The starting design is an antibody Fv that lies across one face of its target, a MoaD/ThiS family protein from Planctomycetia. Interface scores computed from predicted structures decide every outcome here, and neither structures nor outcomes have been measured.

Target: MINITVEFFGIPRQRTGEAEASVSLGNDQGTLAGLLHQLSRDFIDFGDTCVVDGQLDPLYIANRDGEEFLTDPASTLKDGDRILILSSDAGG

Starting design: VH: QVQLVQSGAEVKKPGASVKVSCKASGFTSTDDSIHWVRQAPGQRLEWMGWIYFEYNVAIYDAKFQGRVTITRDTSASTAYMELSSLRSEDTAVYYCARIESEIGTFAVWGQGTLVTVSS VL: DIVMTQSPDSLAVSLGERATINCKSSQSLYAKRHKINLLAWYQQKPGQPPKLLIYWASTRASGVPDRFSGSGSGTDFTLTISSLQAEDVAVYYCKQDYNLYTFGGGTKVEIK

Predicted starting complex, target first:
């Protein structure tokens, strides 16, 4: 079990209604794809808008800790990671 | 009218730092972002990173991580880009730019700030 | 990383004639949910910042003359100036918005 903090910006924030969320993943689901799957279950509008075929829509991107962009759905996550889900459209 | 006005040209020696300002007018959203892009003489434009102005969250391209710091002063409606450990290869025009939310790309640009790094 | 390649590097065209600039990306820029290509075109004159001409591959930005048009999809894109004017002398850049932001190498357009 790993615990991830997700911070939402722009449209992702609007679609979840949250500035951040805490997500627990099983160790076999500790990837970006696993995180996006769980977020889509937790936030239906986010899943319907921001996730396509198990990946973020190209208008959005994930970043670990403000330091590393995550583009590969197989990217591994670790307990305590902070994942930013960003939009180029900051307000809209 | 949305405008971005940058600080004036700078001349620096290798190893120094430079801090360029970008004053924004007409921005009121907490989700507004300011991007930094540079262009060395005769070369293509190169994206460096951005800041969500009201959230004070800065995101950097991997190439510049560790040398660039993007900050802001909300009361002055101003973003700053500081580049440290300057080399001659950092000689460029530095632009700030804003994404227009309805079109999702850079539509408003500052006038540019020439930074010259020479011995 | 997405690589953006422009051709030609420079182009000389007589006034009133057509100028054609090509841009190729190393991967598709098509956002299928939105049915748009995340590609923009910019014009840059000496001493000036870039000016947005075209976004979403083919949509003209506000205030941009009708002689500028963009086309293409996926990995291959074209900027066309249908009747070159003296004020169109500039360097033109494509930029991908699909994964962060990457500019092409530029195409310098001159009057023949």
């Amino acid at each position: 079990m790993i615990n991830i903090t997700v911070e939402f910006f722009g449209i992702p924030r609007q679609r979840t209604g949250e500035a951040e969320a805490s997500v627990s993943l099983g160790n076999d689901q500790g990837t970006l794809a696993g995180l996006l799957h769980q977020l889509s279950r937790d936030f239906i509008d986010f899943g319907d808008t921001c996730v396509v075929d198990g990946q973020l829509d190209p208008l959005y991107i994930a970043n670990r800790d403000g330091e590393e962009f995550l583009t590969d759905p197989a990217s591994t996550l670790k307990d305590g990671d902070r994942i930013l889900i960003l939009s180029s459209d900051a307000g809209g | 009218q949305v405008q971005l006005v940058q600080s004036g040209a700078e001349v620096k020696k290798p190893g120094a730092s430079v801090k360029v300002s970008c004053k924004a007018s007409g921005f009121t959203s907490t989700d507004d972002s300011i991007h930094w892009v540079r262009q060395a003489p005769g070369q293509r434009l190169e994206w460096m990173g951005w800041i969500y102005f009201e959230y004070n969250v800065a995101i950097y391209d991997a190439k510049f991580q560790g040398r660039v710091t993007i900050t802001r002063d909300t009361s002055a409606s101003t973003a700053y880009m500081e580049l440290s450990s300057l080399r001659s290869e950092d000689t460029a025009v530095y632009y700030c730019a804003r994404i227009e939310s309805e079109i999702g790309t850079f539509a408003v640009w500052g006038q540019g700030t020439l930074v010259t790094v020479s011995s | 990383d997405i690589v953006m390649t422009q051709s030609p590097d420079s182009l000389a065209v007589s006034l009133g004639e057509r100028a054609t600039i090509n841009c190729k990306s190393s991967q598709s820029l098509y956002a299928k949910r939105h049915k748009i290509n995340l590609l923009a075109w910019y014009q840059q004159k000496p001493g000036q910042p870039p000016k947005l001409l075209i976004y979403w591959a083919s949509t003209r930005a506000s205030g941009v003359p009708d002689r500028f048009s963009g086309s293409g999809s996926g990995t291959d894109f074209t900027l066309t100036i249908s009747s070159l004017q003296a004020e169109d002398v500039a360097v033109y850049y494509c930029k991908q918005d699909y994964n962060l932001y990457t500019f092409g190498g530029g195409t310098k357009v001159e009057i023949k």

Residues are numbered sequentially along each chain, without an antibody numbering scheme. Heavy-chain CDR-H2 covers target Phe9 and Leu86, while CDR-H1 and CDR-H3 approach the target's tail around Ser88 and Ala90. Light-chain CDR-L1 meets the stretch from target Asp48 to Leu59, and CDR-L3 reaches Pro58, Ile61, Phe69 and Thr71. Each trial is compared with the baseline, the best design so far, which changes only when a trial beats it.

Q: Heavy-chain Gly104 in CDR-H3 has no lasting target contact, and light-chain Tyr98 in CDR-L3 rests on target Pro58. What happens with serine in place of Gly104 and arginine in place of Tyr98?

A: The pair comes out behind in the prediction. The model cannot place the antibody reliably, so neither new residue has contacts to interpret or can be singled out.

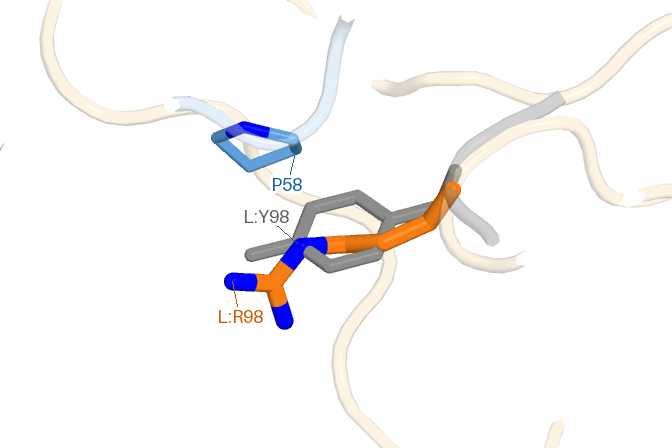
Arginine in place of light-chain Tyr98 near target Pro58, with the old side chain gray, the new one orange and the target blue. Each close-up shows one of several predicted models, with close polar atoms joined by dashes; some don't hold up in repeat predictions, and the text doesn't count them.

Q: Light-chain Lys32 in CDR-L1 forms a salt bridge with target Asp53. What does asparagine in place of Lys32 do?

A: It is predicted to weaken binding, and the docking becomes uncertain. Asparagine is shorter and uncharged, so losing the attraction to Asp53 is a plausible cause.

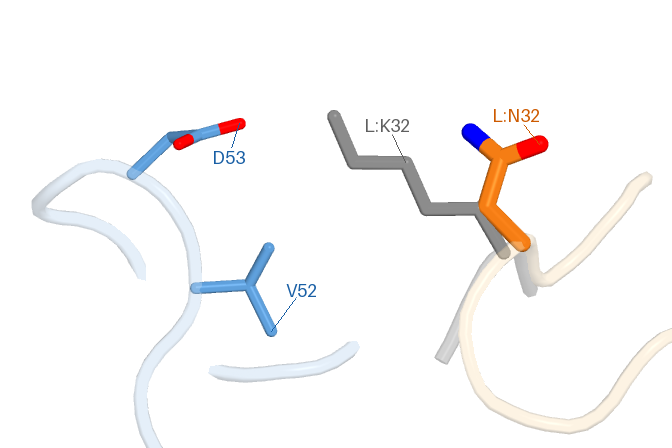
Asparagine in place of light-chain Lys32, with target Val52 and Asp53.

Q: Heavy-chain Asp32 and Ser33 in CDR-H1 make no consistent contact with the target. How does the design fare with glycine in place of Asp32 and asparagine in place of Ser33?

A: The modelled interface improves, and both substitutions enter the baseline. Gly32 stays clear of the target and Asn33 grazes target Ala90. Elsewhere, heavy-chain Ile59 gains contact with target Asn63, and heavy-chain Gln65 with target Glu67. The loop may settle differently, or benefit from shedding a negative charge near an acidic target, but the two substitutions cannot be separated.

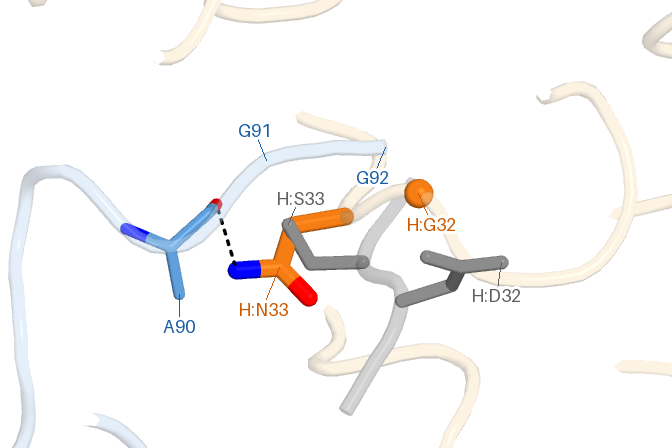
Glycine in place of heavy-chain Asp32 and asparagine in place of Ser33, with target Ala90, Gly91 and Gly92.

Q: Heavy-chain Asn33 only brushes target Ala90. What follows from phenylalanine in place of Asn33?

A: The design is far less likely to bind, by the model, and no dependable arrangement emerges. A bulky nonpolar ring may fit poorly beside the polar backbone of the target's tail.

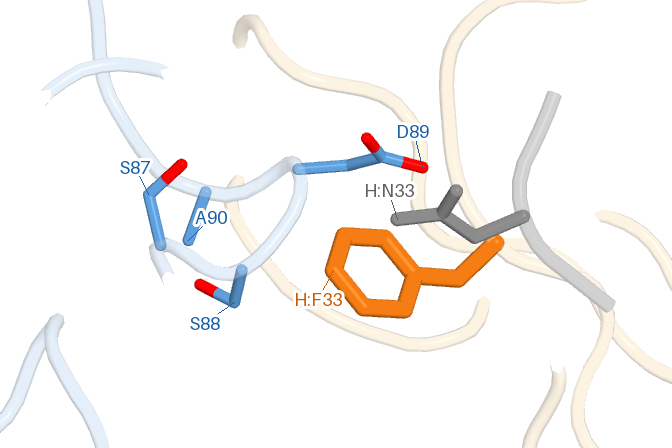
Phenylalanine in place of heavy-chain Asn33, with target Ser87 to Ala90.

Q: Light-chain His34 in CDR-L1 hydrogen-bonds to target Asp57 and leans on Leu59. What about tryptophan in place of His34?

A: The modelled interface deteriorates. Tryptophan keeps both interactions, so the contacts do not explain the decline.

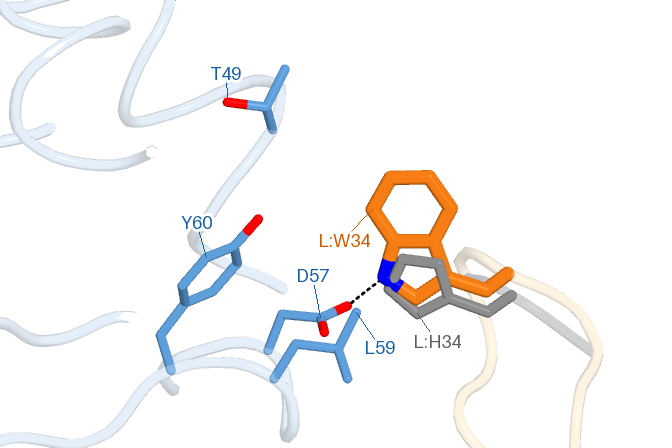
Tryptophan in place of light-chain His34, with target Thr49, Asp57, Leu59 and Tyr60.

Q: Heavy-chain Tyr52 in CDR-H2 touches target Phe9, Leu86 and Ala90 and hydrogen-bonds to the Ser87 backbone. Light-chain Arg33 in CDR-L1 hydrogen-bonds to the backbone of target Asp48, Thr49 and Val51 and lies against Thr49 and Val52. What comes of phenylalanine in place of Tyr52 and histidine in place of Arg33?

A: Together they are predicted to be very harmful, leaving the antibody's position unresolved. Phenylalanine lacks tyrosine's hydroxyl, and histidine lacks arginine's reach and array of hydrogen-bond donors. This trial cannot say which loss matters.

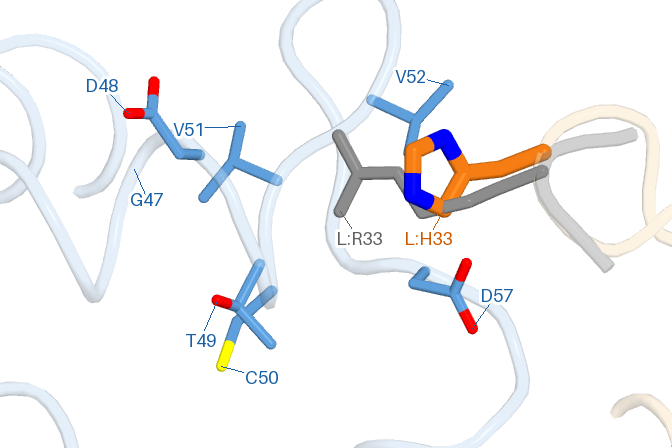
Histidine in place of light-chain Arg33, with target Gly47 to Val52 and Asp57.

Q: Heavy-chain Tyr55 in CDR-H2 lies against target Phe9 and Arg13 and hydrogen-bonds to the Gly10 backbone, while light-chain Asn99 in CDR-L3 touches target Thr71. What is the effect of methionine in place of Tyr55 and serine in place of Asn99?

A: This design falls far behind in the prediction, with no trustworthy binding geometry. Methionine offers little polar interaction and serine has a shorter reach, but either or both could be responsible.

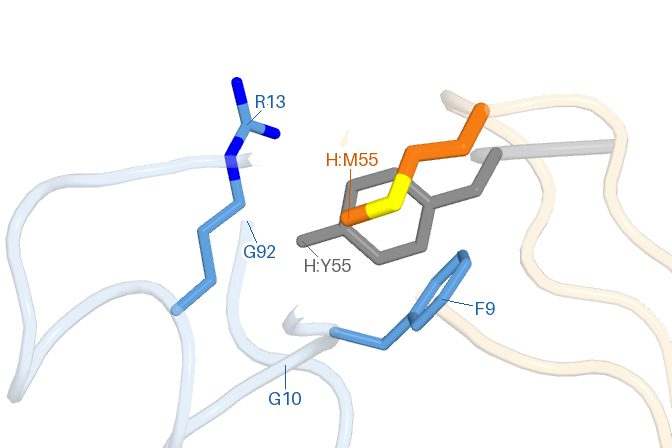
Methionine in place of heavy-chain Tyr55, with target Phe9, Gly10, Arg13 and Gly92.

Q: Heavy-chain Gly104 still makes no regular contact with the target. What happens with histidine in place of Gly104?

A: It is predicted to strengthen binding greatly and joins the baseline. His104 fits against target Leu59 and Asp89 and hydrogen-bonds to Asp89, although heavy-chain Gln65 leaves target Glu67. The ring probably fills an empty space while serving both a hydrophobic neighbor and an acidic one.

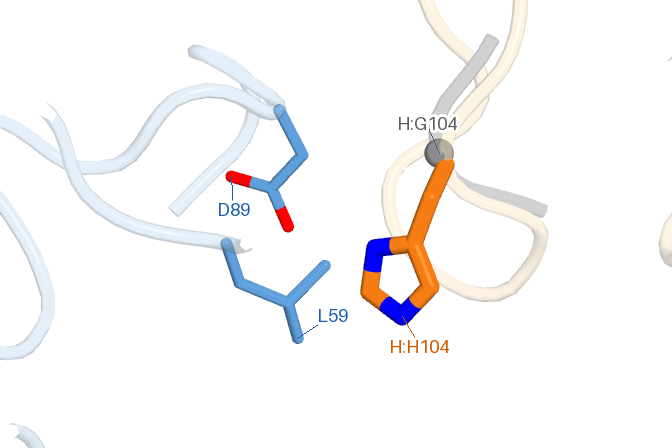
Histidine in place of heavy-chain Gly104, with target Leu59 and Asp89.

Q: Light-chain Leu100 in CDR-L3 sits against target Ile61 and Phe69. How does methionine in place of Leu100 compare?

A: It comes out behind in the prediction. Methionine reaches the same partners, and heavy-chain Tyr55 shows a hydrogen bond to the target Gly10 backbone, but heavy-chain Trp50 loses target Leu86. Branched leucine may hold this hydrophobic patch together better than flexible methionine.

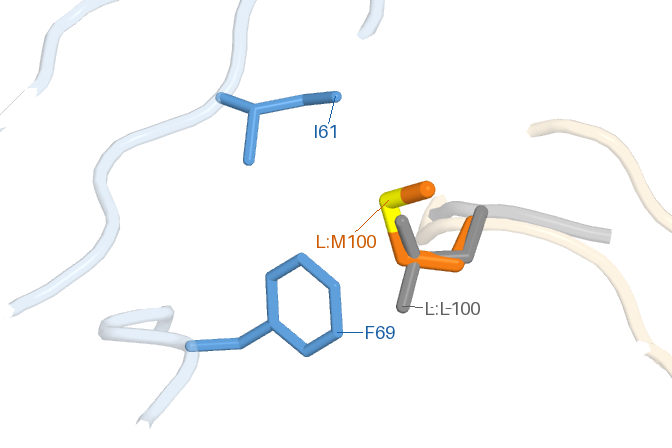
Methionine in place of light-chain Leu100, with target Ile61 and Phe69.

Q: Heavy-chain Val57 in CDR-H2 touches target Phe9. What does leucine in place of Val57 do?

A: Binding becomes more likely, by the model, and Leu57 is carried forward. Its partner is still Phe9, so no new contact accounts for the gain, though the longer side chain may fit the ring more snugly.

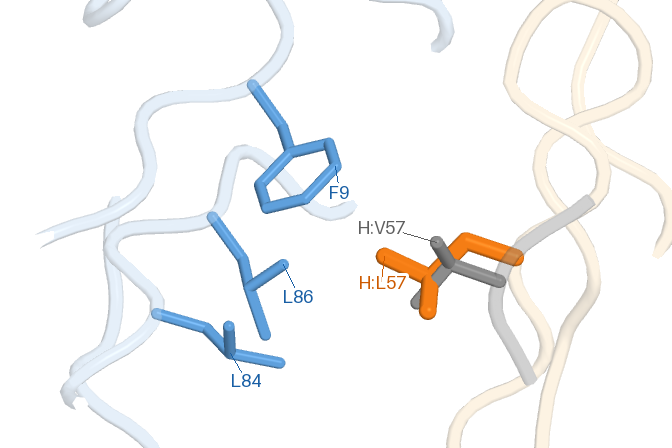
Leucine in place of heavy-chain Val57, with target Phe9, Leu84 and Leu86.

Q: The ring of light-chain Tyr98 lies on target Pro58. What about leucine in place of Tyr98?

A: The substitution is predicted to be harmful. Leucine still touches Pro58, but light-chain Leu38 loses that residue and heavy-chain His104 no longer nestles against target Asp89. Aromatic rings stack well on proline, and this one may also support its neighbors.

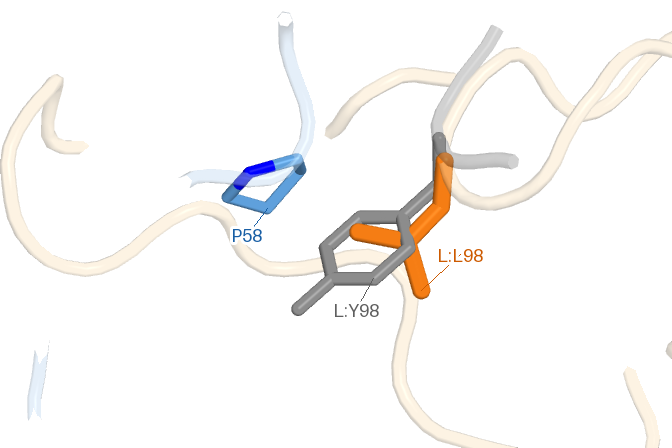
Leucine in place of light-chain Tyr98, with target Pro58.

Q: Heavy-chain Tyr55 meets target Phe9, Gly10 and Arg13, and heavy-chain His104 engages target Leu59 and Asp89. What follows from isoleucine in place of Tyr55 and proline in place of His104?

A: The modelled interface deteriorates sharply, and the antibody shifts. Ile55 keeps only Phe9, while Pro104 meets target Gly91, forming a hydrogen bond between backbones. Heavy-chain Asn33 and His35 now hydrogen-bond to target Asp89, but heavy-chain Trp50 loses target Leu86, and heavy-chain Tyr52 and Leu57 lose Phe9. The new polar contacts apparently cannot offset the disrupted hydrophobic ones.

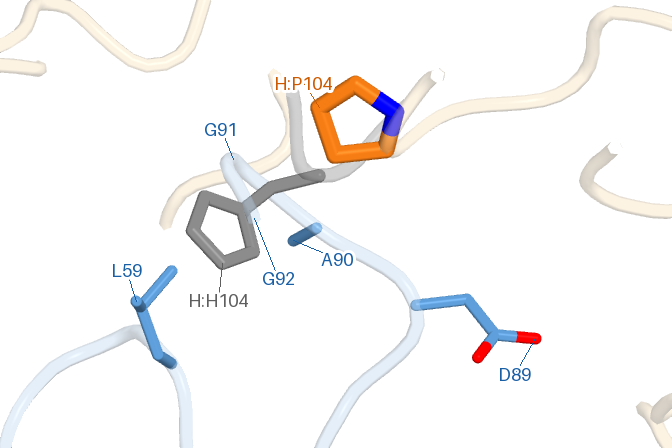
Proline in place of heavy-chain His104, with target Leu59 and Asp89 to Gly92.

Q: Heavy-chain Tyr52 now lies against target Phe9, Leu86 and Ser87, hydrogen-bonding to the Ser87 backbone. What happens with serine in place of Tyr52?

A: It is predicted to be harmless, with about the same result, and the baseline keeps tyrosine. Serine has no persistent target contact, while heavy-chain Tyr55 gains packing against target Gly10. The contacts do not explain this tolerance. It does suggest that the earlier setback with phenylalanine here owed more to the accompanying loss of light-chain Arg33, though the baseline has changed since.

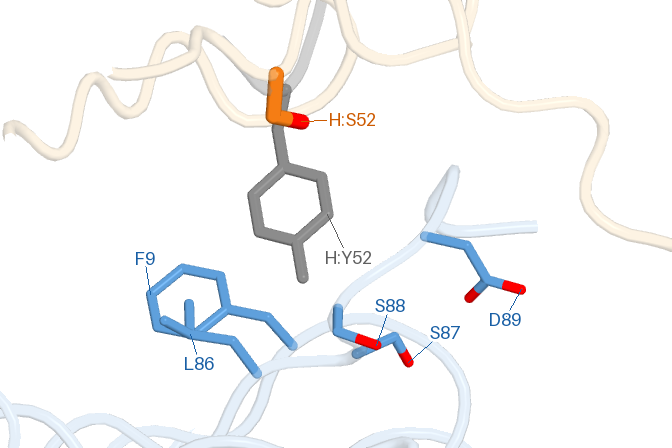
Serine in place of heavy-chain Tyr52, with target Phe9 and Leu86 to Asp89.

Q: Heavy-chain His104 touches target Leu59 and hydrogen-bonds to Asp89, and light-chain Tyr98 covers target Pro58. What comes of phenylalanine in place of His104 and arginine in place of Tyr98?

A: The combination is predicted to weaken binding. Phe104 retains Leu59 but loses Asp89, and Arg98 stays on Pro58. Light-chain Leu38 loses target Leu59, while heavy-chain Tyr55 closes on target Gly10. The missing hydrogen bond is a plausible cause, but so is removing the tyrosine ring.

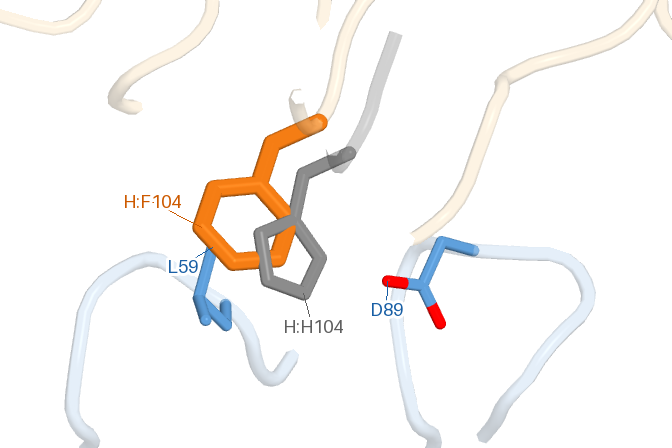
Phenylalanine in place of heavy-chain His104, with target Leu59 and Asp89.

Q: Heavy-chain Tyr55 rests against target Phe9 and Arg13 and hydrogen-bonds to the Gly10 backbone. How does aspartate in place of Tyr55 fare?

A: It comes out roughly level in the prediction, so tyrosine stays. Asp55 still touches Phe9 and forms a salt bridge with Arg13, which may compensate for the lost ring and hydrogen bond. Heavy-chain His104 also loses its packing against target Asp89.

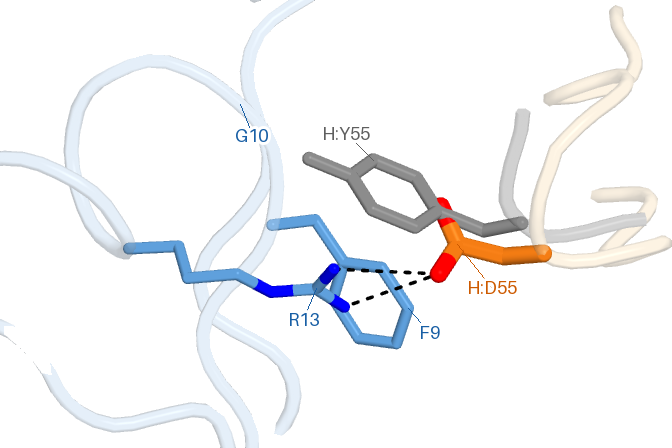
Aspartate in place of heavy-chain Tyr55, with target Phe9, Gly10 and Arg13.

Q: Light-chain Ala31 in CDR-L1 just skims target Pro58. What is the effect of methionine in place of Ala31?

A: The design is less likely to bind, by the model. Methionine reaches target Pro58 and Leu59, but light-chain His34 loses its packing against target Asp57 and Leu59, and light-chain Leu38 loses Pro58. The larger side chain seems to gain contact by displacing its neighbors.

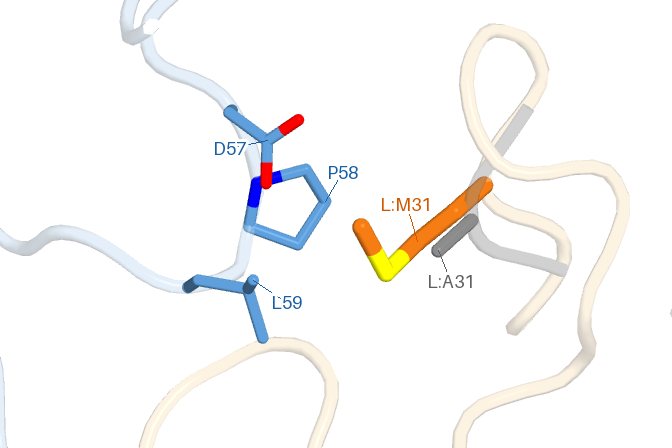
Methionine in place of light-chain Ala31, with target Asp57, Pro58 and Leu59.

Q: In the present baseline, heavy-chain Asn33 hydrogen-bonds to the backbone of target Ser88 and Asp89, and light-chain Leu38 in CDR-L1 covers target Pro58 and Leu59. What about serine in place of Asn33 and asparagine in place of Leu38?

A: The prediction puts this pair far behind. Ser33 merely grazes target Ala90, and Asn38 scarcely reaches Pro58. Serine is probably too short for those hydrogen bonds and asparagine too polar for that patch, though their shares of the damage are unknown.

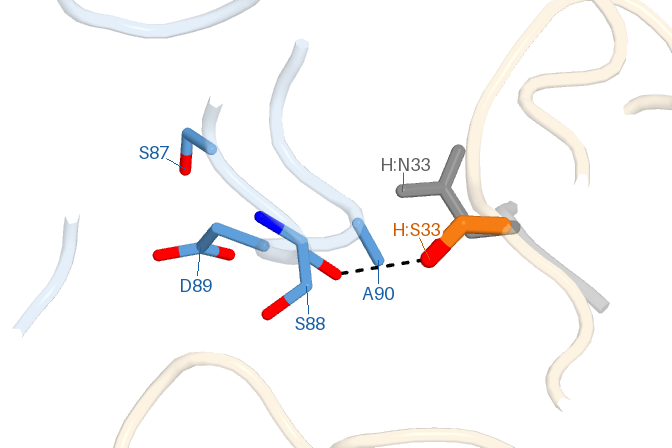
Serine in place of heavy-chain Asn33, with target Ser87 to Ala90.

Q: Heavy-chain His35 in CDR-H1 lightly touches target Ser88, and light-chain Arg33 hydrogen-bonds to the backbone of target Asp48, Thr49 and Val51. What happens with glutamate in place of His35 and leucine in place of Arg33?

A: These substitutions are predicted to be harmful. Glu35 remains in faint contact with Ser88. Leu33 lies against target Thr49, Val52 and Asp57 but makes none of arginine's hydrogen bonds. That loss may be the cause, as may the added negative charge near the target's acidic tail.

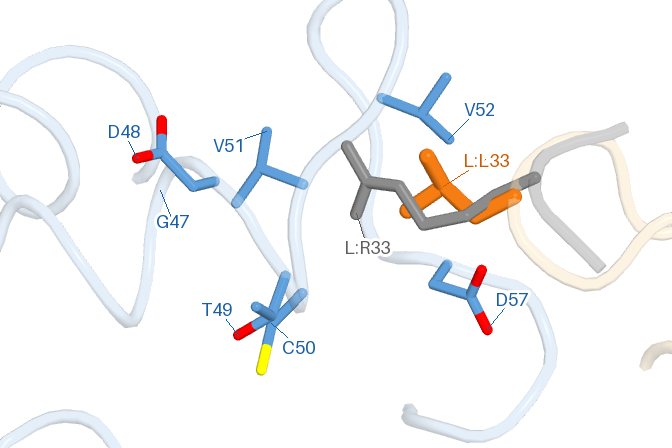
Leucine in place of light-chain Arg33, with target Gly47 to Val52 and Asp57.

The best design overall carries four heavy-chain substitutions: glycine in place of Asp32, asparagine in place of Ser33, leucine in place of Val57 and histidine in place of Gly104. Its light chain is unchanged. It comes out far ahead of the start in the prediction, with a confidently modelled interface.

Final design: VH: QVQLVQSGAEVKKPGASVKVSCKASGFTSTDGNIHWVRQAPGQRLEWMGWIYFEYNLAIYDAKFQGRVTITRDTSASTAYMELSSLRSEDTAVYYCARIESEIHTFAVWGQGTLVTVSS VL: DIVMTQSPDSLAVSLGERATINCKSSQSLYAKRHKINLLAWYQQKPGQPPKLLIYWASTRASGVPDRFSGSGSGTDFTLTISSLQAEDVAVYYCKQDYNLYTFGGGTKVEIK

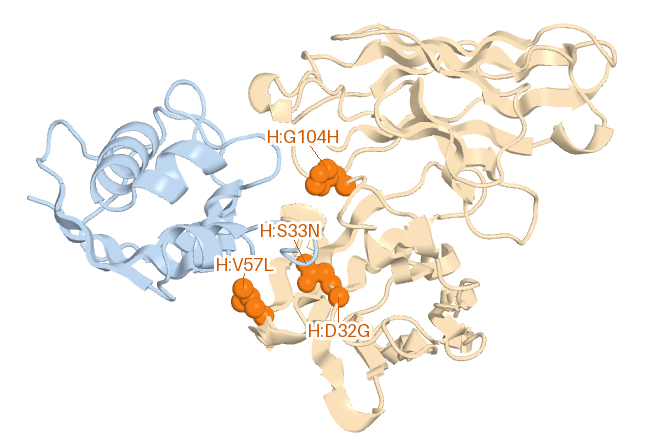
The whole final complex, with the target pale blue, the binder pale orange and side chains that differ from the start as orange spheres.

Against this target, the predictions favor hydrogen bonds to the tail, especially from a histidine at heavy-chain 104 that spans target Leu59 and Asp89. Asparagine at heavy-chain 33 suits the adjoining backbone. On the acidic stretch from target Asp48 to Asp57, they favor light-chain Lys32 for its charge, His34 as a compact donor and, on evidence from paired substitutions only, Arg33 for its backbone hydrogen bonds.

The hydrophobic patches are best served in the model by leucine at heavy-chain 57 against target Phe9, leucine at light-chain 100 against target Ile61 and Phe69, and tyrosine at light-chain 98 against target Pro58, probably helped by light-chain Leu38. There is latitude at heavy-chain 52, which tolerates serine, and heavy-chain 55, where aspartate can pair with target Arg13. The predictions discourage extra bulk at heavy-chain 33 and light-chain 31 and 34, and combinations that trade the polar anchors for purely nonpolar side chains.